# Side-chain swaps in an antibody Fv modelled against a Rhodococcus monooxygenase

The target was an antibiotic biosynthesis monooxygenase from Rhodococcus.

Target sequence: MKYIRLNGRMTFEPKHFEEVAKICHINAEDARQHPGLLEYSFWANAAKDTIYIHEHYADNDALINHLNNMNSGAVTRLLELVTLGTMECAAEDCPETRAALEAFGSPVNYYTPLARR

Starting Fv sequence: VH: EVQLVESGGGLVQPGGSLRLSCAASGFLLRFDAMNWVRQAPGKGLEWVGEIEDVKGGGTTHYAESVKGRFTISRDDSKNSLYLQMNSLKTEDTAVYYCARIDNYYDKTGDSFDLDSPWGQGTTVTVSS VL: DIVMTQTPLSLSVTPGQPASISCKSSQSLVYSNGNTLLNWVLQKPGQSPQRLIYEASNRSSGVPDRFSGSGSGTDFTLKISRVEAEDVGVYYCMQTLEGPTFGQGTKLEIK

Structure prediction before any mutation:
């Protein structure tokens, strides 16, 4: 089983919250069309200056497909407004997954399976 | 801050080759169609070619005047764009810019006020 | 290729007076989603180009509201309601419906 879980954070000035939230809604809606994307969700803190991102992929092909089919305009605008934090990747060690995430250009910390219910 | 920096320009003889580089910072090239645009001395802007983003399969397109001689590529892991110029002619003398030009590919009609960065340019002179 | 034709190619304007630049495309710039893919770009002396207007009429962030774009289909206009000294440079219309092409440029000078 090659599930991939990614967790991340975006930080930004609170004055940008409404535009950032709109983009998150667009990205979430577009992602409904991406096969094997099991969860793609955005969670705001009370101060509205940070969004937690939770992603869950069935396998590496699902991750690659999502990365290749994101709404380019929406992603580009989002990255102009936010600072993207280090992504936390929980997955089997897979060179293809590492290559795809490194090409994304954000720092990634990798974790392999230890225990699960 | 979004920034593009070109390098690799210089003096070269007709028939020669030159490779230009463009380093991007503040955004990820993989999500953007990228363009080379040139400006001959005292002349207007002329599009040279583009490379589509990853969603477009990285397909390249060229102006007729450079087709078969110029090749655009990118290395998303280095966040860099390249222009390989072969069989150079004196009419290729220009300042070369890399740019993110707003191309609209969203089928839903959504539009964004994206930054449209242009680099400072790098000068290519083709003469004997 | 889509041909972009600008008129006039040169303007000399007294500060505080309006200016108007026309751009005509050889074919419609309306994309299948209804958006009009026409931009206006300014290159100030000694500087790289910068975008002023996207989608025919939308001002880019930071562009003063004295700049306005209008038109659709094949006929477009950039207007400057009151020209200031900082507005000098060469103005280009540019289509992005296919591989971008530019008008010839309109040089704006202060007289």
């Amino acid at each position: 089983m090659k599930y991939i879980r990614l967790n991340g954070r975006m930080t930004f000035e609170p004055k940008h919250f409404e535009e950032v939230a709109k983009i998150c809604h667009i990205n979430a809606e577009d992602a409904r069309q991406h096969p094997g994307l099991l969860e793609y969700s955005f969670w705001a803190n009370a101060a509205k200056d940070t969004i937690y991102i939770h992603e869950h992929y069935a396998d590496n092909d699902a991750l690659i497909n999502h990365l290749n089919n994101m709404n380019s305009g929406a992603v580009t605008r989002l990255l102009e407004l936010v600072t993207l934090g280090t992504m936390e990747c929980a997955a089997e060690d897979c060179p293809e997954t590492r290559a795809a995430l490194e090409a994304f250009g954000s720092p990634v910390n990798y974790y392999t399976p230890l225990a699960r219910r | 801050e979004v920034q593009l920096v070109e390098s690799g320009g210089g003096l070269v003889q007709p028939g020669g080759s030159l490779r230009l580089s463009c380093a991007a910072s503040g955004f990820l090239l993989r999500f953007d169609a990228m363009n080379w645009v040139r400006q001959a001395p005292g002349k207007g802007l002329e599009w040279v070619g583009e490379i589509e983003d990853v969603k477009g399969g990285g397909t390249t397109h060229y102006a007729e005047s450079v087709k078969g001689r110029f090749t655009i590529s990118r290395d998303d892991s280095k966040n860099s764009l390249y222009l390989q110029m072969n069989s150079l002619k004196t009419e290729d003398t220009a300042v070369y810019y890399c740019a993110r030009i707003d191309n609209y590919y969203d089928k839903t009609g959504d539009s964004f006020d994206l930054d449209s960065p242009w680099g400072q340019g790098t000068t290519v002179t083709v003469s004997s | 290729d889509i041909v972009m034709t600008q008129t006039p190619l040169s303007l000399s304007v007294t500060p505080g007076q309006p200016a108007s630049i026309s751009c005509k495309s050889s074919q419609s710039l309306v994309y299948s989603n209804g958006n009009t893919l026409l931009n206006w770009v300014l290159q100030k002396p000694g500087q790289s180009p910068q975008r002023l207007i996207y989608e025919a009429s939308n001002r880019s962030s930071g562009v003063p509201d004295r700049f306005s774009g209008s038109g659709s289909g094949t006929d477009f206009t950039l207007k400057i309601s009151r020209v200031e000294a900082e507005d000098v440079g060469v103005y280009y219309c540019m289509q992005t419906l296919e591989g971008p092409t530019f008008g010839q440029g309109t040089k704006l000078e202060i007289k």

All structures and binding outcomes were predictions from computer models of the interface, and none was measured.

## CDR-H3 and CDR-H1 along the target's T76–E80 helix

The first variant carried H:L114D (H: marks the binder's heavy chain, target residues have no prefix, and numbering is sequential along each chain). The original leucine, in CDR-H3, lay against T76 and R77. The binder with H:L114D was a weaker predicted hit than the starting design, which remained the template, meaning the best design so far and the basis of the next variant. No reliable pose was obtained. A short, charged aspartate probably could not replace leucine's nonpolar contact with the threonine methyl group and the arginine stem.

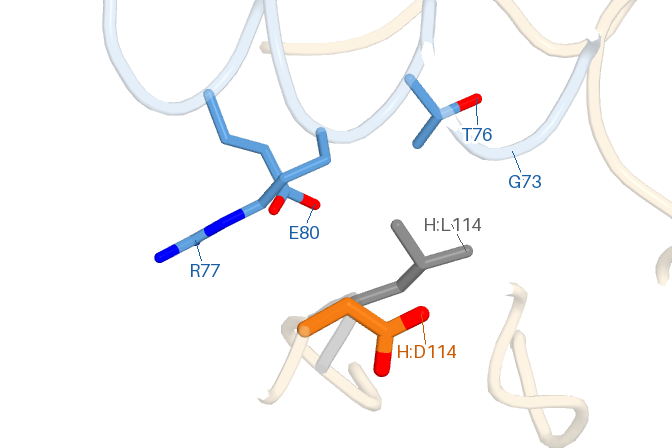
H:L114D is shown beside G73, T76, R77 and E80, with the old side chain in gray, the new one in orange and target residues in blue. These views use one predicted model apiece and draw its polar contacts as dashes; some don't hold up in repeat predictions, and the text doesn't count them.

H:L114F replaced the same leucine over T76 and R77 with an aromatic ring. Predicted binding showed a loss relative to the template. This variant also could not be placed with confidence. Hydrophobicity alone was apparently insufficient here, and a broad, rigid ring may have fitted the helix surface less well than leucine.

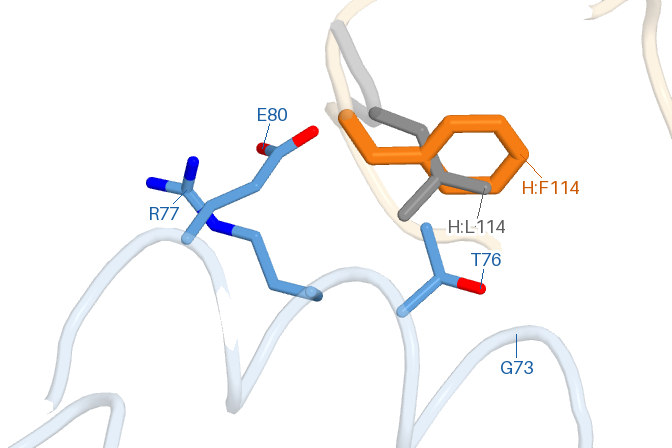
H:L114F is shown with target residues G73, T76, R77 and E80.

H:D115T altered the next CDR-H3 residue, an aspartate that touched E80 and formed a backbone hydrogen bond to it, bringing two negative charges close together. The variant was predicted to bind the target better and became the template. Threonine kept the packing and the backbone bond, and added a side-chain hydrogen bond to E80. The likely benefit was the exchange of a repelling carboxylate for a small, neutral donor.

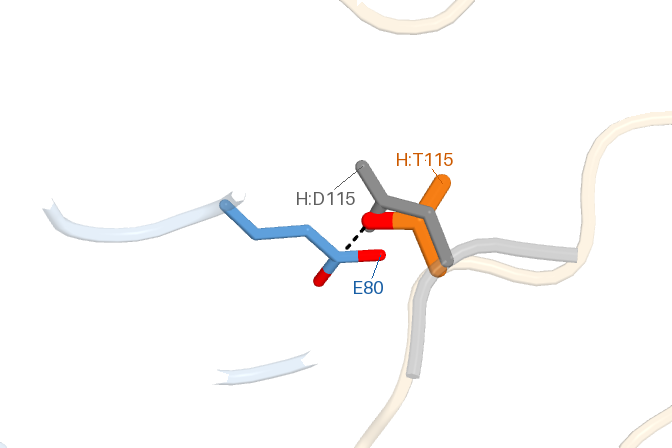
H:D115T is shown next to target residue E80.

The next variant combined H:D32A, H:D110Y and H:L114K. In CDR-H1, H:D32 had touched and hydrogen-bonded to T76. In CDR-H3, H:D110 had only grazed K22, while H:L114 had covered T76 and R77. The binder with these swaps was a stronger predicted hit than the template, and all three were carried forward.

H:A32 made no persistent target contact, but the backbone of its neighbour H:F31 gained a hydrogen bond to T76. H:Y110 rested on the helical residues K22 and I26, and H:K114 lay along G73, T76 and R77. A tyrosine ring plausibly suited the lysine stem and the isoleucine, although this comparison could not assign the gain to any one swap.

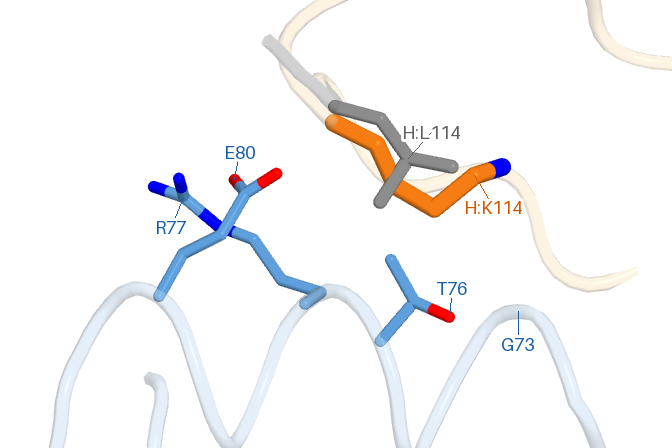
H:L114K is shown with target residues G73, T76, R77 and E80.

H:A32D returned aspartate to a position where alanine had no lasting contact with the target. When binding was modelled, the result was a loss relative to the template, so alanine stayed. The aspartate again touched and hydrogen-bonded to T76, and H:Y104 gained contact with N71 and G73. However, the H:F31 backbone bond to T76 disappeared, as did the contact between H:K114 and G73. The side-chain bond may not have repaid the cost of partly burying a charge and displacing a backbone interaction.

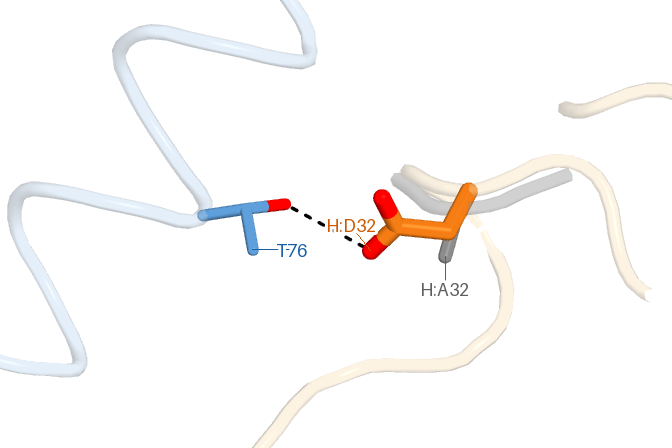
H:A32D is shown next to target residue T76.

## CDR-H2 and CDR-H3 around the M70–N71 loop and nearby helices

H:T108L enlarged a CDR-H3 threonine that had only brushed the target's loop residue N71. The variant was predicted to bind worse than the template. Leucine found no stable partner on the target, and H:V54 in CDR-H2 lost its contact with N68. The added hydrophobic surface seemed to go unused, though the local contacts did not explain the change in CDR-H2.

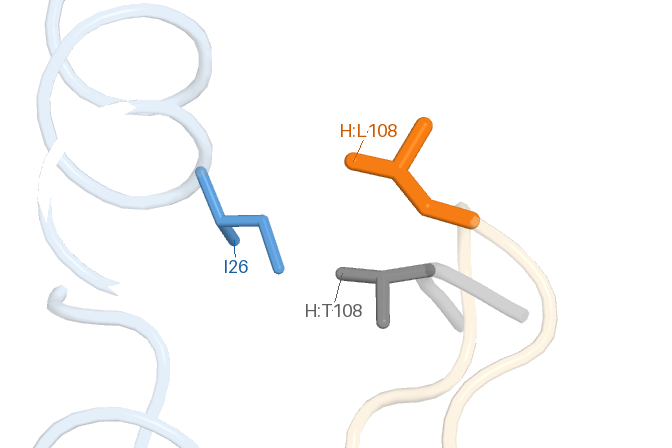
H:T108L is shown near target residue I26, with the old binder laid onto the new pose.

H:K55D reversed the charge of a CDR-H2 lysine that leaned on N69 and hydrogen-bonded to its backbone. The resulting binder was a weaker predicted hit than the template. The aspartate left N69 and bonded to S72, while H:K107 formed a salt bridge with D30 elsewhere. Since H:D53 already engaged S72, a second carboxylate may have concentrated too much negative charge at this spot.

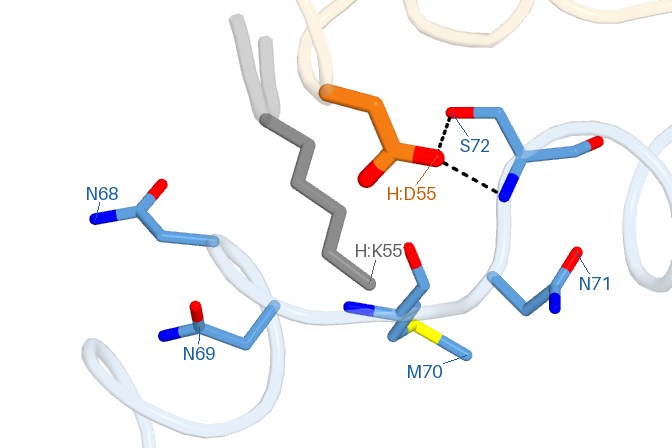
H:K55D is shown with the target segment from N68 to S72.

H:T115R put a positive charge in place of the threonine that touched E80 and bonded to it through both backbone and side chain. Computed binding showed a large loss relative to the template. The model gave no dependable pose, and hence no evidence of a salt bridge to E80. Arginine was probably too long for a position whose backbone already sat against the helix, despite its complementary charge.

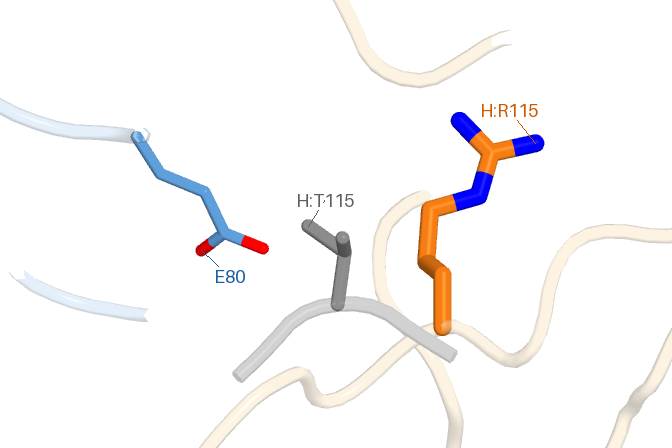
H:T115R is shown next to target residue E80.

H:K55N exchanged the lysine that contacted N69 for a neutral amide. The variant was predicted to bind about as well as the template, which kept its lysine. Asparagine hydrogen-bonded to S72 and to the backbone of N68. Neither a positive charge nor the N69 contact therefore seemed essential. Unlike the similarly sized aspartate, asparagine could donate a hydrogen bond to the target backbone, as lysine had, and it added no negative charge.

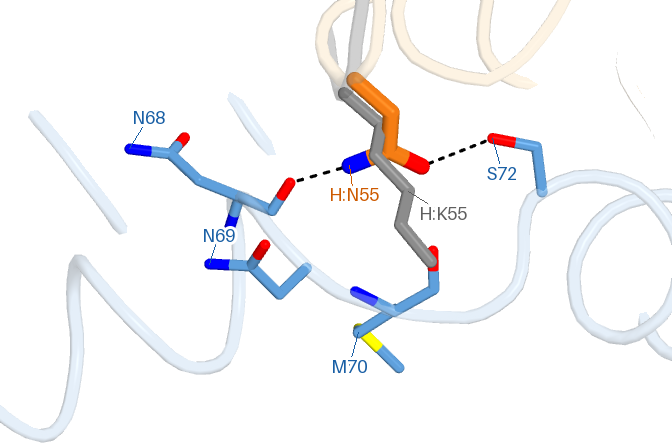
H:K55N is shown with target residues N68, N69, M70 and S72.

H:D53F, H:D113E and H:K114E were introduced together. H:D53 had hydrogen-bonded to S72, H:D113 had made glancing contact with R77 and E80, and H:K114 had lain across G73, T76 and R77. This binder was a far weaker predicted hit than the template, and its position on the target was unresolved. Loss of the S72 bond, added bulk in CDR-H2 and an acid at H:114 were all plausible causes, but their effects could not be separated.

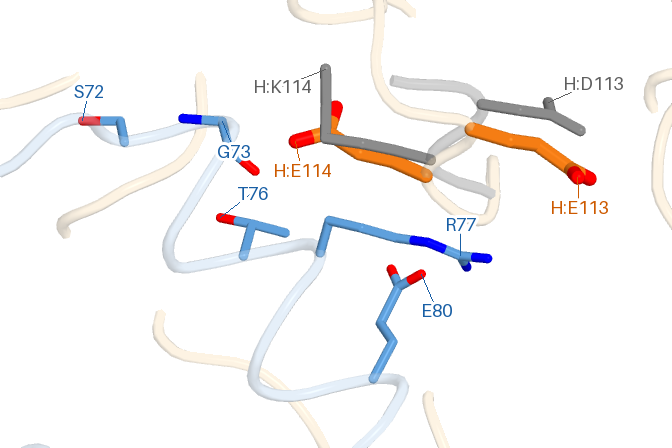
H:K114E and H:D113E are shown with target residues S72, G73, T76, R77 and E80.

Another variant combined H:V54L, H:F112Y and H:T115R. The valine had touched N68, the phenylalanine had nestled among I23, I26, A74 and R77, and the threonine had bonded to E80. Modelling of binding returned a large loss relative to the template, with no trustworthy pose. H:T115R had caused a large loss by itself and could have accounted for this one, so little could be inferred about the other two swaps.

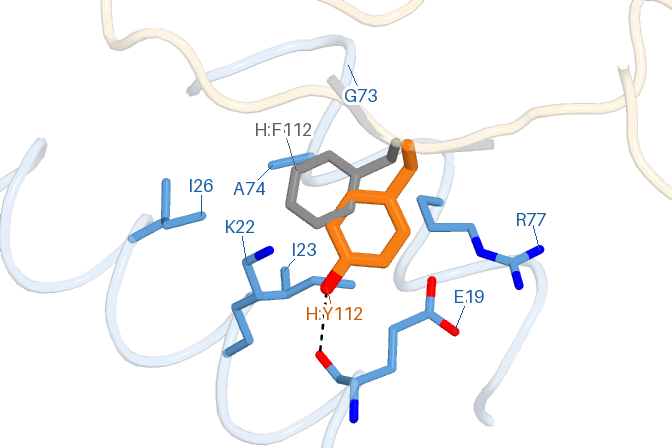
H:F112Y is shown among target residues E19, K22, I23, I26, G73, A74 and R77.

## The M70, V75 and F104 patch and the adjoining helix face

H:F31G removed a CDR-H1 ring that sat against M70, S72, V75 and F104, at a residue whose backbone bonded to T76. The variant was predicted to bind the target far worse than the template. It yielded no well-defined complex. Glycine presumably left this largely hydrophobic patch uncovered and may also have made the loop more flexible.

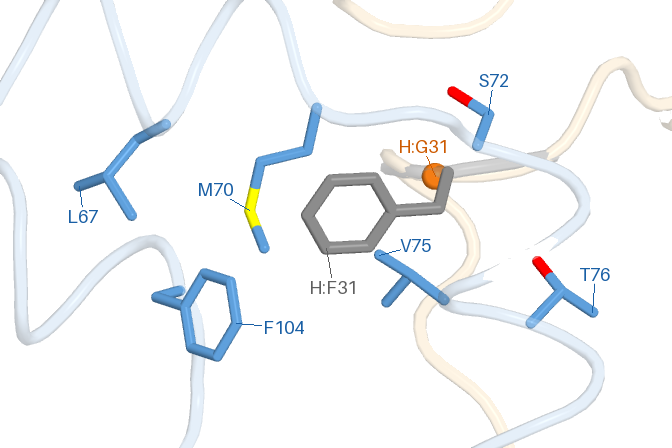
H:F31G is shown with L67, M70, S72, V75, T76 and F104, with the variant laid onto the earlier design's pose.

H:F31N replaced the same ring on M70, S72, V75 and F104 with a small polar side chain. The binder with this swap was a far weaker predicted hit than the template and could not be positioned reliably. Because asparagine lacks glycine's unusual flexibility, the simplest reading of both results was that the patch needed a large nonpolar surface against it.

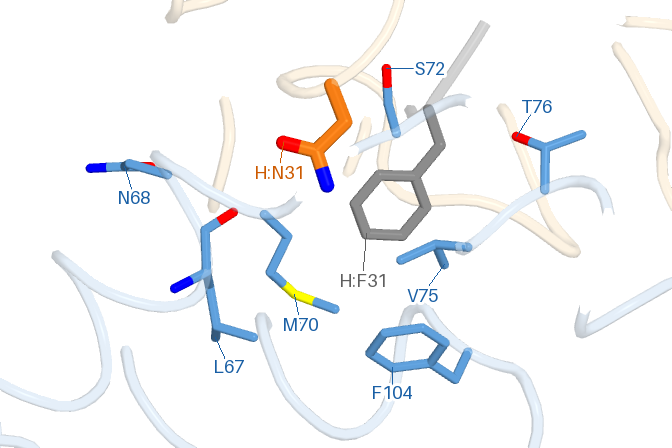
H:F31N is shown with target residues L67, N68, M70, S72, V75, T76 and F104.

H:K114L restored the starting residue where lysine had contacted G73, T76 and R77. Predicted binding showed a large gain over the template, and this variant took its place. Leucine lay on T76 and R77. Elsewhere in CDR-H3, H:Y104 settled against S72 and G73, and the H:Y105 backbone bonded to N71, although the H:F31 backbone bond to T76 was lost.

Leucine probably covered the helix without placing a positive charge beside R77, and may have helped the loop to seat. The result suggested that the earlier triple swap had gained in spite of its lysine, whose flexible hydrocarbon stem was only a partial substitute.

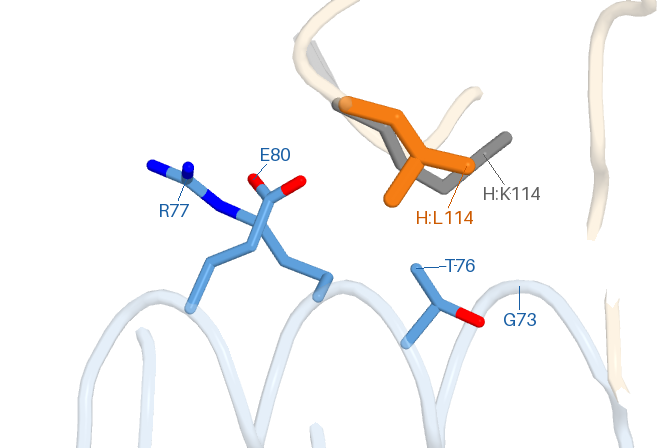
H:K114L is shown with target residues G73, T76, R77 and E80.

H:D113E lengthened an acidic CDR-H3 residue whose backbone hydrogen-bonded to R77 in the new template. The variant was expected to bind about as well and was not carried forward. Glutamate preserved that bond, and the H:F31 backbone bond to T76 reappeared. A contact made through the main chain was probably insensitive to one extra methylene group.

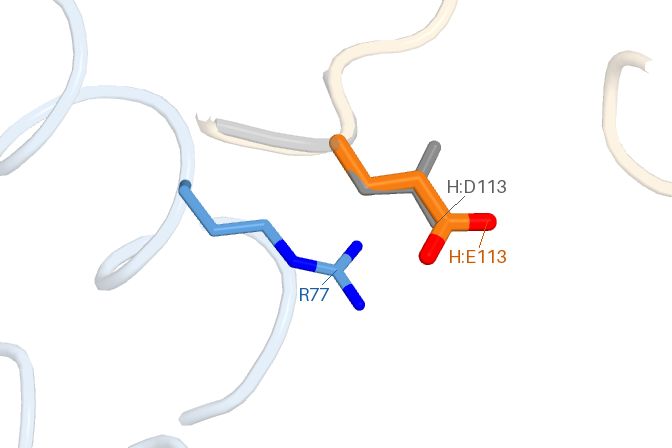
H:D113E is shown next to target residue R77.

H:F31Y added a hydroxyl to the ring that rested on M70, S72, V75 and F104. The binder with H:F31Y was a stronger predicted hit than the template and replaced it. Tyrosine retained those contacts and formed a hydrogen bond to the backbone of L67. It likely preserved the hydrophobic cover that glycine and asparagine lacked while reaching a polar group at the edge of the patch.

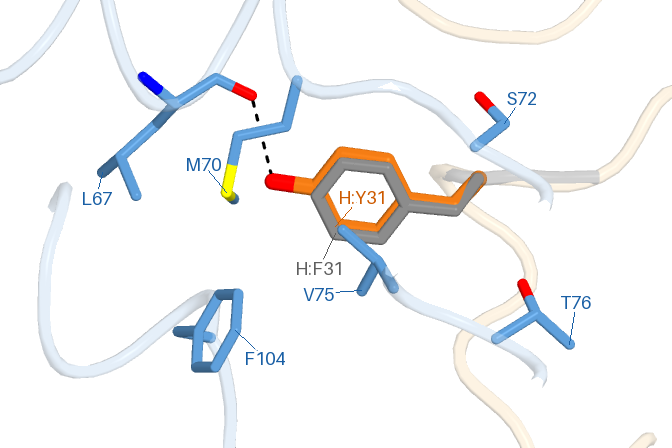
H:F31Y is shown with target residues L67, M70, S72, V75, T76 and F104.

## The whole interface

The highest-ranked design carried H:F31Y, H:D32A, H:D110Y and H:D115T. It was predicted to bind far better than the starting Fv, and its interface was modelled with confidence.

Final Fv sequence: VH: EVQLVESGGGLVQPGGSLRLSCAASGFLLRYAAMNWVRQAPGKGLEWVGEIEDVKGGGTTHYAESVKGRFTISRDDSKNSLYLQMNSLKTEDTAVYYCARIDNYYDKTGYSFDLTSPWGQGTTVTVSS VL: DIVMTQTPLSLSVTPGQPASISCKSSQSLVYSNGNTLLNWVLQKPGQSPQRLIYEASNRSSGVPDRFSGSGSGTDFTLKISRVEAEDVGVYYCMQTLEGPTFGQGTKLEIK

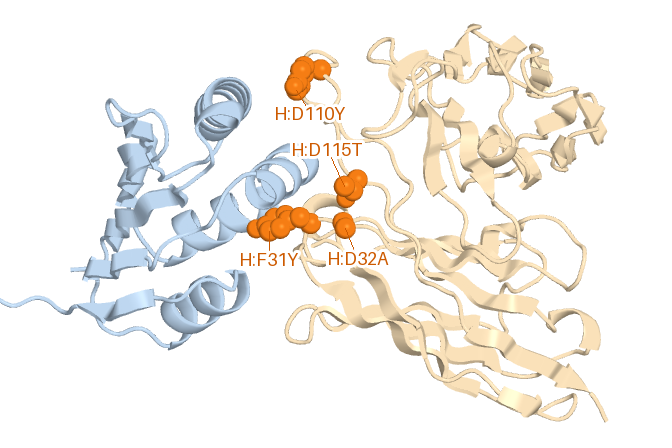
The final complex is shown with the target in pale blue, the binder in pale orange and the side chains that differ from the start as orange spheres.

The heavy chain carried the modelled interface, and the clearest preferences lay at H:31, H:114 and H:115. The predictions favored an aromatic ring at H:31 over M70, V75 and F104, preferably tyrosine, which also reached the L67 backbone. They favored leucine at H:114 against T76 and R77, and a small, neutral hydrogen-bond donor, threonine, at H:115 beside E80. Alanine was preferred to aspartate at H:32. Lysine and asparagine served similarly at H:55, as did either acid at H:113.

Other contacts were present but never tested in isolation. H:Y110 and H:F112 placed rings against I26 and its surroundings, H:L28 covered L79 and F104, H:R30 and H:D53 bonded to N68 and S72 respectively, and H:R100 and H:K107 formed salt bridges with E80 and E29 respectively.

The predictions disfavored glycine or asparagine at H:31, aspartate at H:32, H:55 or H:115, leucine at H:108, a charge or a phenyl ring at H:114, and arginine at H:115. Overall, they favored nonpolar side chains sized to each patch and well-placed hydrogen-bond donors over charges that merely complemented a nearby target residue.